User: The target is the TnpV protein from Bacillota.

Target sequence: MNNPNSPNLTYREIDGLLYPNLNISNKAKVDQQPLGRYGRMAMSYLRDNHPQRFQILLMQGILMETLHNAEQEALERMEQMTEQLLRLRPMPKTDDTLERTRHLNQIKSTAEELVLNDIVLKPR

Starting antibody Fv: VH: QVQLVQSGAEVKKPGSSVKVSCKASGGNFRRLKIHWVRQAPGQGLEWMGIIKLRFNRTHYNQRFKGRVTITADESTSTAYMELSSLRSEDTAVYYCAREESYMTGEPVKIVWGQGTLVTVSS VL: DIVMTQTPLSLSVTPGQPASISCRSSQSVVNKIGINMLHWYLQKPGQSPQLLIYEASNRASGVPDRFSGSGSGTDFTLKISRVEAEDVGVYYCMQSLEYPYTFGQGTKLEIK

Computed backbone of the complex, before any changes:
Amino acid sequence: MNNPNSPNLTYREIDGLLYPNLNISNKAKVDQQPLGRYGRMAMSYLRDNHPQRFQILLMQGILMETLHNAEQEALERMEQMTEQLLRLRPMPKTDDTLERTRHLNQIKSTAEELVLNDIVLKPR
Amino acid sequence: QVQLVQSGAEVKKPGSSVKVSCKASGGNFRRLKIHWVRQAPGQGLEWMGIIKLRFNRTHYNQRFKGRVTITADESTSTAYMELSSLRSEDTAVYYCAREESYMTGEPVKIVWGQGTLVTVSS
Amino acid sequence: DIVMTQTPLSLSVTPGQPASISCRSSQSVVNKIGINMLHWYLQKPGQSPQLLIYEASNRASGVPDRFSGSGSGTDFTLKISRVEAEDVGVYYCMQSLEYPYTFGQGTKLEIK
């Protein structure tokens, strides 16, 4: 039997997890948009490694806003670091499309590793 | 070719607000980062804040927190800086400067507006 | 805030002679991929600032090769190998490692 002192809560599911429907965020339009890849990684990291902080953000009604902010910060940093890395390691001057693609992929992979460590996989 | 054109000089009373415009031409407005920098008479440069238009995100110098608002209107390719609660020490030339986000590795290019003199006098 | 300190504050140079301007930051301005987020601007009399050197040592487009930048971490130098009349103005260093971005107080270059 459920505890009769528990508040009446409804739940929604995001990425296979149930979340209580509490307060509508002041940024409700942004909160309703699906998370991109970095936002989903940040959510999984926070849920798995900082479950108390995850619950605090959820109960305060700011979890999705926090994850969307992390995603936007990650996207900004990816662009910045990719530009900077390309200045250090310019595109090879070649007609070989495969070589140019490999170079760009190495640049993006390097940038992504830094962005994941600095922004996405962080307590919030 | 690539330009920033700012609104004209203004004379304001203490306690009022000023909104300086910065119209961008050339390039892709959505990919711009637009900085605002001021220079009091005979003084150095002071960074006020930035808007990163691709992400619609702003960052402010905390010395101005609560008084500075940076916005943009994509339909007119114009950025704005509004400074409220003006004081005499806010008398300065206000510059916008643009930096465009490219994924190319080309040399960095920064273009400055011509400056807008704002005079705050009692 | 990162404090940027320039020396000298004023410099008077005979045309054709070299000039050197120093900039020191209160903390390292190197980012996590090893780039010095330190830039040099020139503001000619009556003009808006213009970028000369970005990321410590890279010349901006259209900047003559008599301008060069060097240094790392907290200590940076702008050199002009042969000063010309058009080089007069105020030189500023600026860091863009962290907000707020900050400028040095400026170095005024004059021709003797």
């Amino acid at each position: 039997m459920n505890n009769p002192n528990s508040p009446n809560l409804t739940y929604r599911e995001i990425d296979g997890l149930l979340y209580p429907n509490l307060n509508i965020s002041n940024k409700a339009k942004v909160d309703q948009q699906p998370l991109g890849r970095y936002g989903r990684m940040a959510m999984s990291y926070l849920r798995d490694n900082h479950p108390q902080r995850f619950q605090i953000l959820l109960m305060q009604g700011i979890l999705m806003e926090t994850l969307h902010n992390a995603e936007q910060e990650a996207l900004e940093r990816m662009e910045q670091m990719t530009e900077q890395l390309l200045r250090l390691r310019p595109m090879p001057k070649t007609d070989d499309t495969l070589e140019r693609t490999r170079h760009l992929n190495q640049i993006k992979s390097t940038a992504e590793e830094l962005v994941l460590n600095d922004i996405v996989l962080k307590p919030r | 070719q690539v330009q920033l054109v700012q609104s004209g000089a203004e004379v304001k009373k203490p306690g009022s607000s000023v909104k300086v415009s910065c119209k961008a031409s050339g390039g892709n407005f959505r990919r711009l980062k637009i900085h605002w920098v001021r220079q009091a008479p005979g003084q150095g440069l002071e960074w006020m804040g930035i808007i990163k238009l691709r992400f619609n995100r702003t960052h402010y110098n905390q010395r101005f927190k609560g008084r500075v608002t940076i916005t943009a209107d994509e339909s007119t390719s114009t950025a704005y800086m509004e400074l409220s609660s003006l004081r005499s020490e806010d008398t300065a030339v206000y510059y916008c400067a643009r930096e465009e986000s490219y994924m190319t590795g080309e040399p960095v290019k920064i273009v400055w507006g011509q400056g807008t003199l704002v005079t705050v006098s009692s | 805030d990162i404090v940027m300190t320039q020396t000298p504050l004023s410099l008077s140079v005979t045309p054709g002679q070299p000039a050197s301007i120093s900039c020191r930051s209160s903390q390292s301005v190197v980012n996590k991929i090893g780039i010095n987020m330190l830039h040099w601007y020139l503001q000619k009399p009556g003009q808006s600032p213009q970028l000369l050197i970005y990321e410590a040592s890279n010349r901006a487009s259209g900047v003559p090769d008599r301008f060069s930048g060097s240094g790392s971490g907290t200590d940076f130098t702008l050199k002009i190998s042969r000063v010309e009349a058009e080089d007069v103005g105020v030189y500023y260093c600026m860091q863009s490692l962290e907000y707020p971005y900050t400028f040095g107080q400026g170095t005024k270059l004059e021709i003797k």

Reply: All structures and outcomes discussed here are a model's predictions, unverified by measurement.

User: Numbering sequentially along each chain, light-chain (LC) Ile35 in CDR-L1 rests against target Gln84 and Leu88. Does LC Ile35Val weaken binding?

Reply: No, predicted binding looks unaffected. Valine keeps Gln84 but loses Leu88. New hydrogen bonds, from heavy-chain (HC) Ser101 to target Glu83 and from LC Glu55 to target Gln84, may compensate. The starting antibody remains the working design.

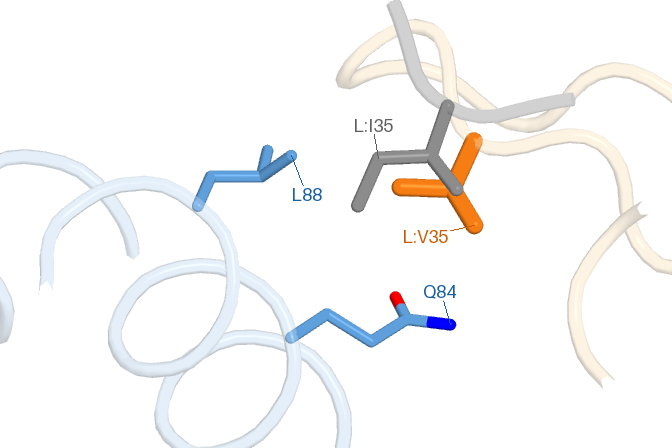
LC Ile35Val beside target Gln84 and Leu88, with the old side chain gray, the new one orange and target residues blue. Throughout, dashed lines are the polar contacts of just the one model drawn; only those that persist from model to model count as bonds in the text.

User: HC Arg31 in CDR-H1 forms a salt bridge with target Glu79. Explain what HC Arg31Leu does to binding.

Reply: It leaves modelled binding about the same and is not kept. Leucine makes no lasting contact, but HC Arg54 also pairs with Glu79, which may make the lost bridge dispensable.

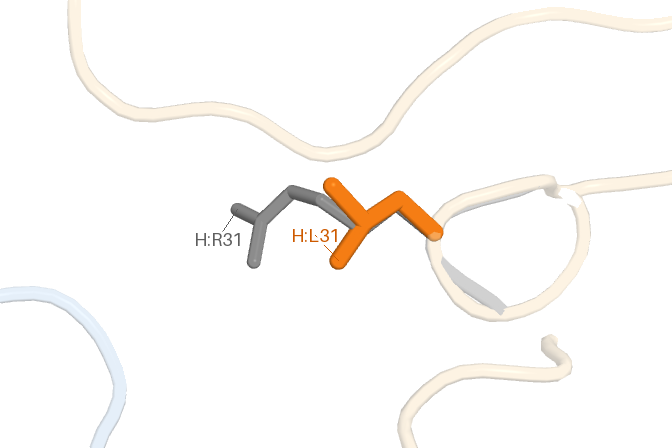
HC Arg31Leu, with the old binder overlaid on the new pose and no target residue near enough to draw.

User: HC Thr104 in CDR-H3 grazes target Leu86. Does the HC Thr104Ser mutant bind less or more avidly than the working design?

Reply: About equally avidly, by prediction, so threonine stays. Serine loses that faint contact, which probably contributes little.

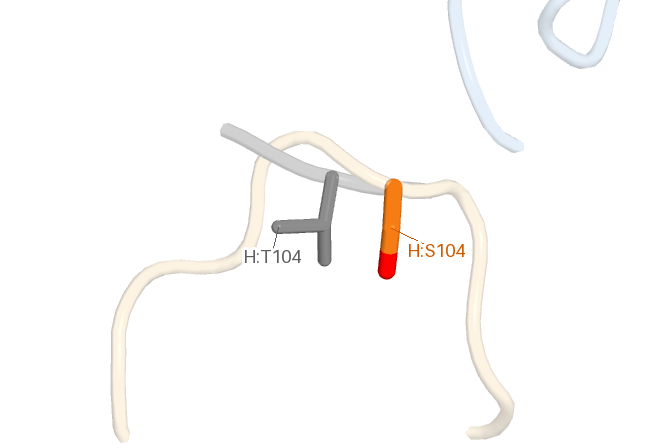
HC Thr104Ser, with no target residue close enough to show.

User: LC Ile33 in CDR-L1 lies against target Gln84 and Leu85, and LC Glu55 in CDR-L2 pairs with target Arg87. Does LC Ile33Leu + LC Glu55Ala weaken binding?

Reply: Yes, it is predicted to. The antibody shifts, leucine meets target Met81, Leu85 and Leu114, and alanine loses the salt bridge, although HC Glu99 picks up Arg87. Either the repacking or the missing charge could be responsible.

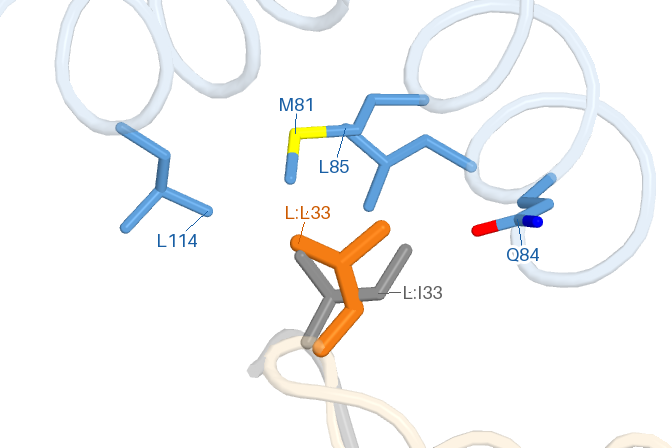
LC Ile33Leu with target Met81, Gln84, Leu85 and Leu114.

User: Explain what HC Arg31Asn + LC Ile33Phe does, replacing the arginine paired with target Glu79 and the isoleucine on target Gln84 and Leu85.

Reply: It impairs computed binding. Asparagine drops the bridge, phenylalanine adds target Met81 and Leu114, and LC Lys32 stops packing against target Asp118. Since losing HC Arg31 is tolerated with leucine, the bulky ring is a plausible cause, though it is not tested alone.

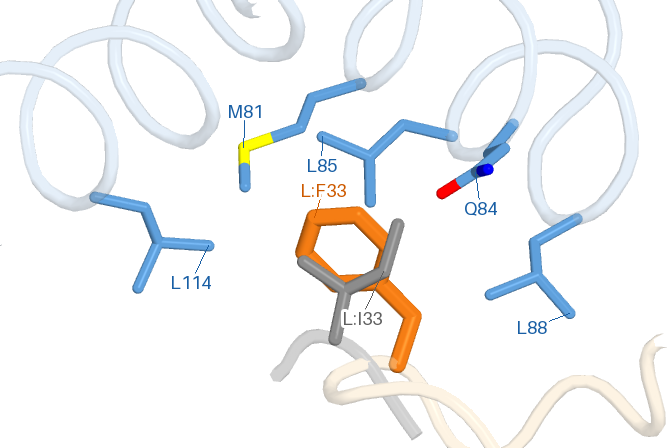
LC Ile33Phe among target Met81, Gln84, Leu85, Leu88 and Leu114.

User: HC Gly105 in CDR-H3 skims target Leu86 and Arg87. Does HC Gly105His + LC Ile33Tyr, which again replaces the isoleucine on target Gln84 and Leu85, bind less or more avidly?

Reply: Far less avidly, the model predicts. It cannot place the antibody reliably, so there are no contacts to interpret. Both changes add bulk and may crowd the interface.

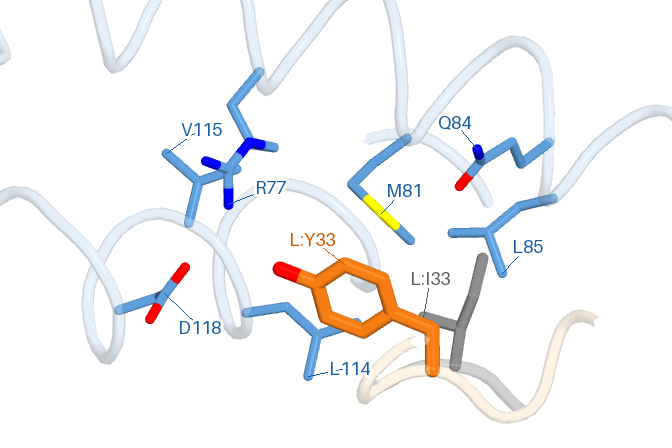
LC Ile33Tyr with nearby target residues, including Met81, Gln84, Leu85 and Leu114.

User: HC Ser101 in CDR-H3 hydrogen-bonds to target Glu79, while LC Glu55 pairs with target Arg87. Does HC Ser101His + LC Glu55Gln weaken binding?

Reply: Yes, predicted binding falls sharply, and no dependable pose emerges. Histidine may be too large for the serine's place, and glutamine lacks the charge that complements Arg87, but their effects cannot be separated.

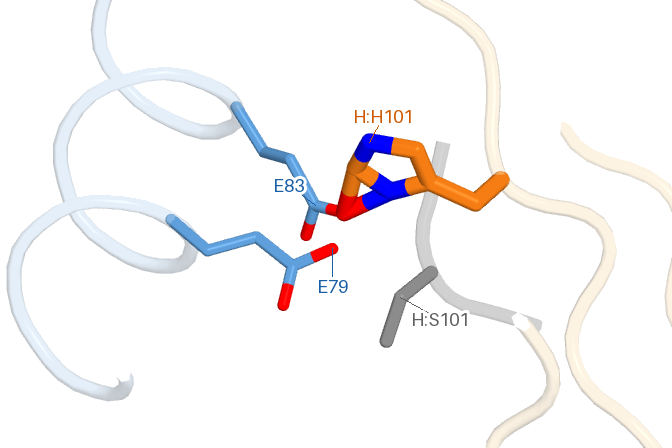
HC Ser101His beside target Glu79 and Glu83.

User: HC Arg57 in CDR-H2 bridges to target Glu76, and the backbone of HC Tyr102 in CDR-H3 hydrogen-bonds to target Glu83. Explain what HC Arg57Tyr + HC Tyr102Lys does.

Reply: It impairs binding in the model. The pose moves, Tyr57 holds no stable contact, and Lys102 only brushes Glu83. HC Lys33 now pairs with Glu76, apparently without making up for the losses.

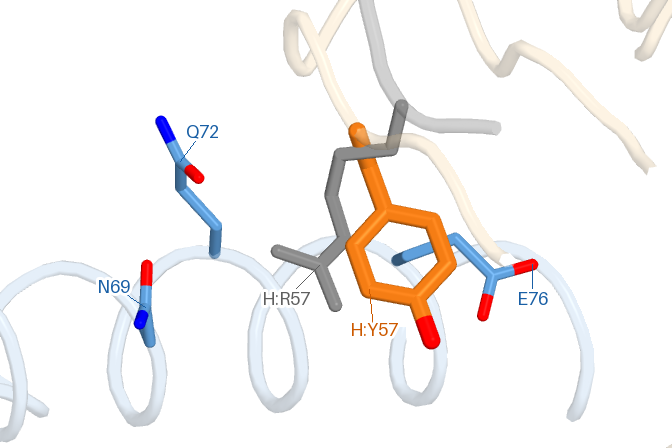
HC Arg57Tyr with target Asn69, Gln72 and Glu76.

User: HC Lys33 in CDR-H1 just reaches target Glu83, and LC Ile35 contacts target Gln84 and Leu88. Does HC Lys33Arg + LC Ile35Val bind less or more avidly?

Reply: More avidly, by prediction, and it replaces the starting antibody as the working design. Arginine's broad charged group bridges both target Glu79 and Glu83. Valine keeps Gln84, which again gains a hydrogen bond from LC Glu55. Because the valine alone is neutral, arginine probably supplies the gain.

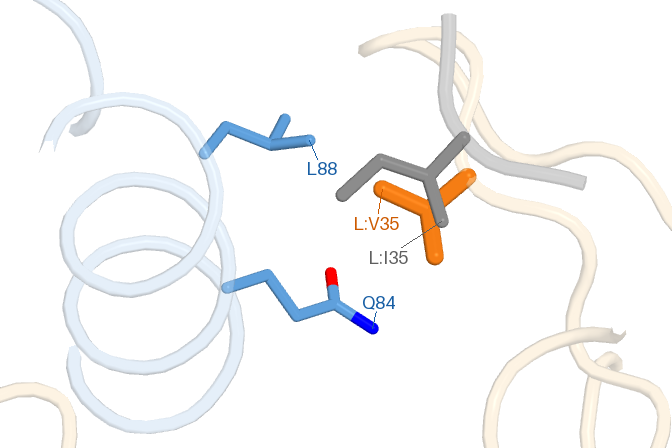
LC Ile35Val next to target Gln84 and Leu88.

User: HC Arg33 now holds target Glu79 and Glu83, while HC Glu106 in CDR-H3 grazes target Arg87. Does HC Arg33Asn + HC Glu106Tyr weaken binding?

Reply: Yes, a large loss is predicted. Neither new residue engages the target steadily, the antibody shifts, and HC His59 loses a hydrogen bond to target Glu76. Removing the double bridge is a likely reason, though tyrosine may contribute.

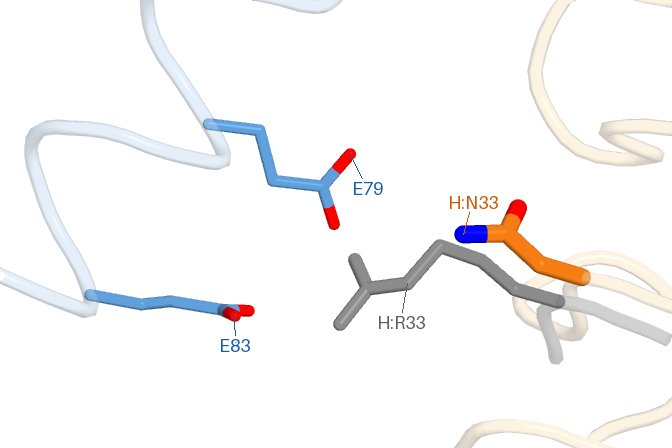
HC Arg33Asn with target Glu79 and Glu83.

User: HC Thr104 lightly touches target Leu86, and LC Val35 sits on target Gln84. Explain what HC Thr104Asp + LC Val35Ile does.

Reply: It leaves expected binding essentially unchanged, and neither change is kept. Aspartate meets target Met91 and isoleucine regains target Leu88, while LC Glu55 loses its bond to Gln84. These exchanges may cancel out.

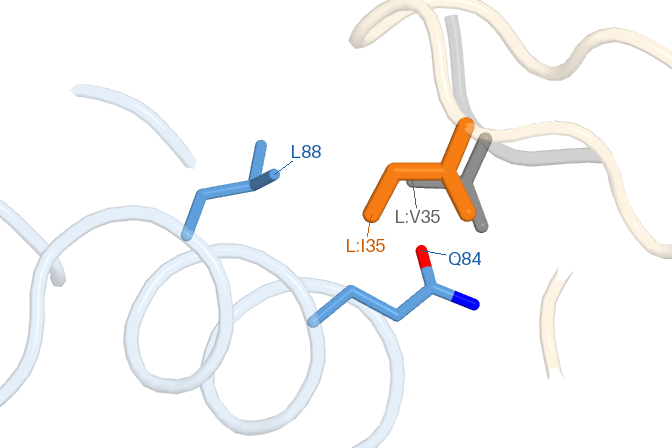
LC Val35Ile beside target Gln84 and Leu88.

User: LC Met37 in CDR-L1 makes only glancing contact with target Gln80 and Gln84. Does LC Met37Glu bind less or more avidly?

Reply: More avidly in the model, so it joins the working design. Glutamate hydrogen-bonds to both glutamines. Their amides are good donors, which probably explains why a carboxylate suits them better than a largely nonpolar methionine.

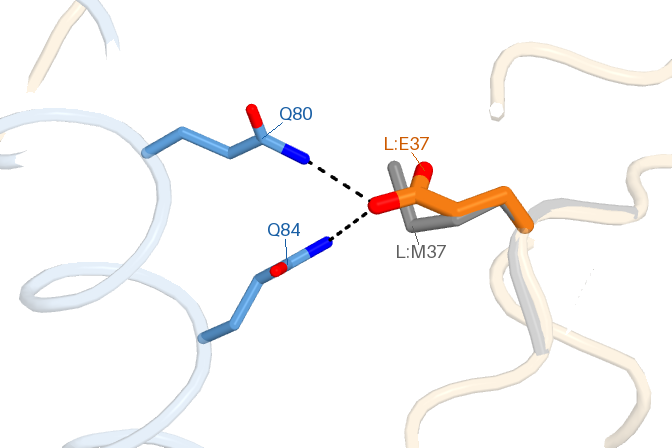
LC Met37Glu with target Gln80 and Gln84, the old binder overlaid on the new pose.

User: HC Phe55 in CDR-H2 lies across target Leu75, Glu76 and Glu79. Does HC Phe55Gly weaken binding?

Reply: Yes, severely, according to the prediction. Glycine merely brushes target Gln72, and the bond from HC His59 to Glu76 disappears. The ring likely provides important packing over the leucine and the glutamates' carbon stems.

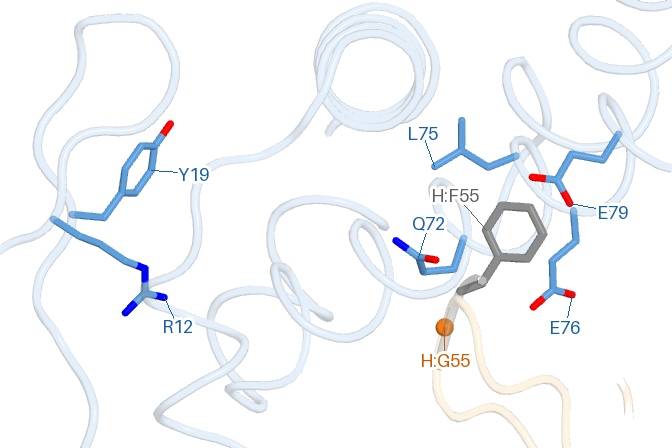
HC Phe55Gly with target residues including Gln72, Leu75, Glu76 and Glu79.

User: HC Leu53 in CDR-H2 has no persistent target contact, and HC Gly105 skims target Glu83, Leu86 and Arg87. Explain what HC Leu53Phe + HC Gly105Ser does.

Reply: It impairs predicted binding. Phenylalanine also stays off the target, serine grazes target Pro90, and HC Met103 gains Leu86. These contacts do not explain the decline; either change might disturb its loop's shape.

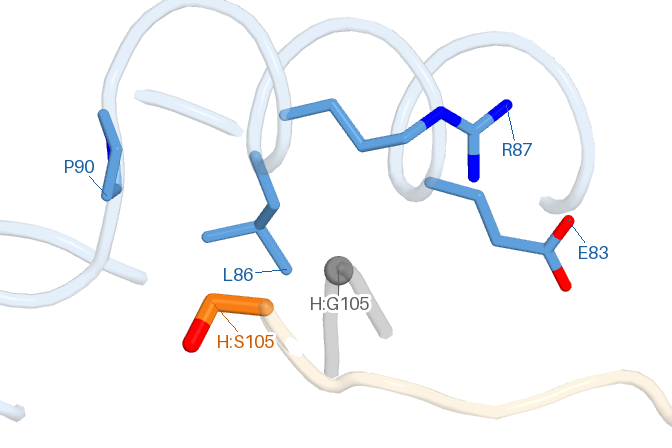
HC Gly105Ser near target Glu83, Leu86, Arg87 and Pro90.

User: HC Tyr102 bonds to target Glu83 through its backbone, while LC Lys32 in CDR-L1 touches target Leu114 and pairs with Asp118. Does HC Tyr102Ser + LC Lys32Arg bind less or more avidly?

Reply: More avidly, as computed, and both enter the working design. Serine preserves the backbone bond, and arginine keeps lysine's contacts while also packing against Asp118. HC Met103 and HC Val108 gain target Leu86 and Arg87, respectively, though some packing elsewhere is lost. A closer fit of either loop could account for the gain.

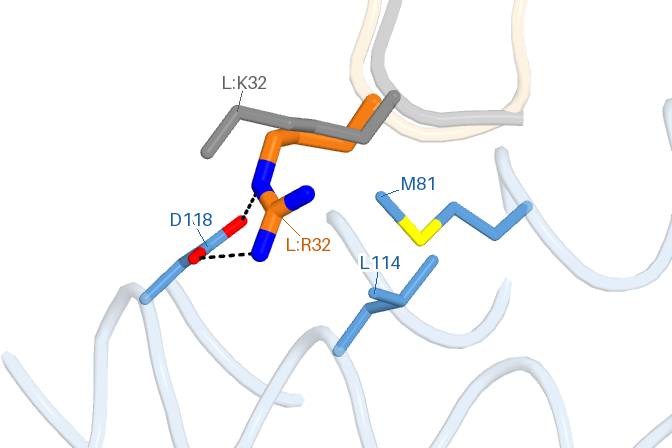
LC Lys32Arg with target Met81, Leu114 and Asp118.

User: Does HC Phe55Tyr, adding a hydroxyl to the ring on target Leu75, Glu76 and Glu79, weaken binding?

Reply: Yes, in the model it does. Tyrosine keeps the packing and adds a hydrogen bond to the Leu75 backbone, so the contacts offer no clear reason. Stripping water from the hydroxyl may cost more than that bond returns.

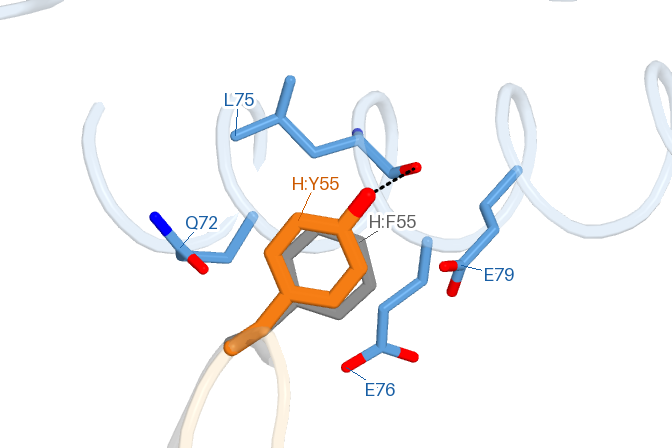
HC Phe55Tyr beside target Gln72, Leu75, Glu76 and Glu79.

User: Which design is best overall, and what does this target want from a binder?

Reply: The best carries HC Lys33Arg + HC Tyr102Ser + LC Lys32Arg + LC Ile35Val + LC Met37Glu and is predicted to bind far better than the start.

Its sequence: VH: QVQLVQSGAEVKKPGSSVKVSCKASGGNFRRLRIHWVRQAPGQGLEWMGIIKLRFNRTHYNQRFKGRVTITADESTSTAYMELSSLRSEDTAVYYCAREESSMTGEPVKIVWGQGTLVTVSS VL: DIVMTQTPLSLSVTPGQPASISCRSSQSVVNRIGVNELHWYLQKPGQSPQLLIYEASNRASGVPDRFSGSGSGTDFTLKISRVEAEDVGVYYCMQSLEYPYTFGQGTKLEIK

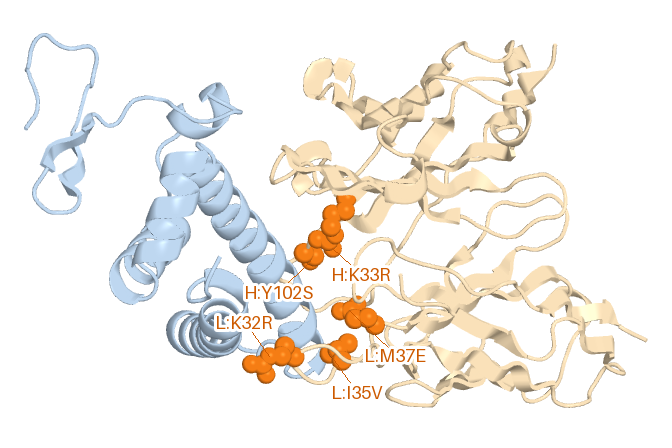
The whole final complex, with the target pale blue, the binder pale orange and side chains that differ from the start as orange spheres.

The predictions favor positive heavy-chain residues facing the target's acidic helical surface: HC Arg33 at Glu79 and Glu83, HC Arg54 at Glu79, and HC Lys52 and Arg57 at Glu76. They also favor phenylalanine at HC 55, over target Leu75. Small HC Ser101 bonds to target Glu79, while HC 102 reaches target Glu83 through its backbone and needs no ring.

On the light chain, they favor LC Glu37 accepting hydrogen bonds from target Gln80 and Gln84, LC Glu55 opposite target Arg87, LC Arg32 opposite target Asp118, and aliphatic LC Ile33 on target Leu85. HC 31, HC 104 and LC 35 appear more forgiving.

They disfavor glycine or tyrosine at HC 55. With less certainty, because those changes come in pairs, they also disfavor aromatic rings at LC 33, extra bulk at HC 101 or HC 105, and removing the charge at HC 33, HC 57 or LC 55.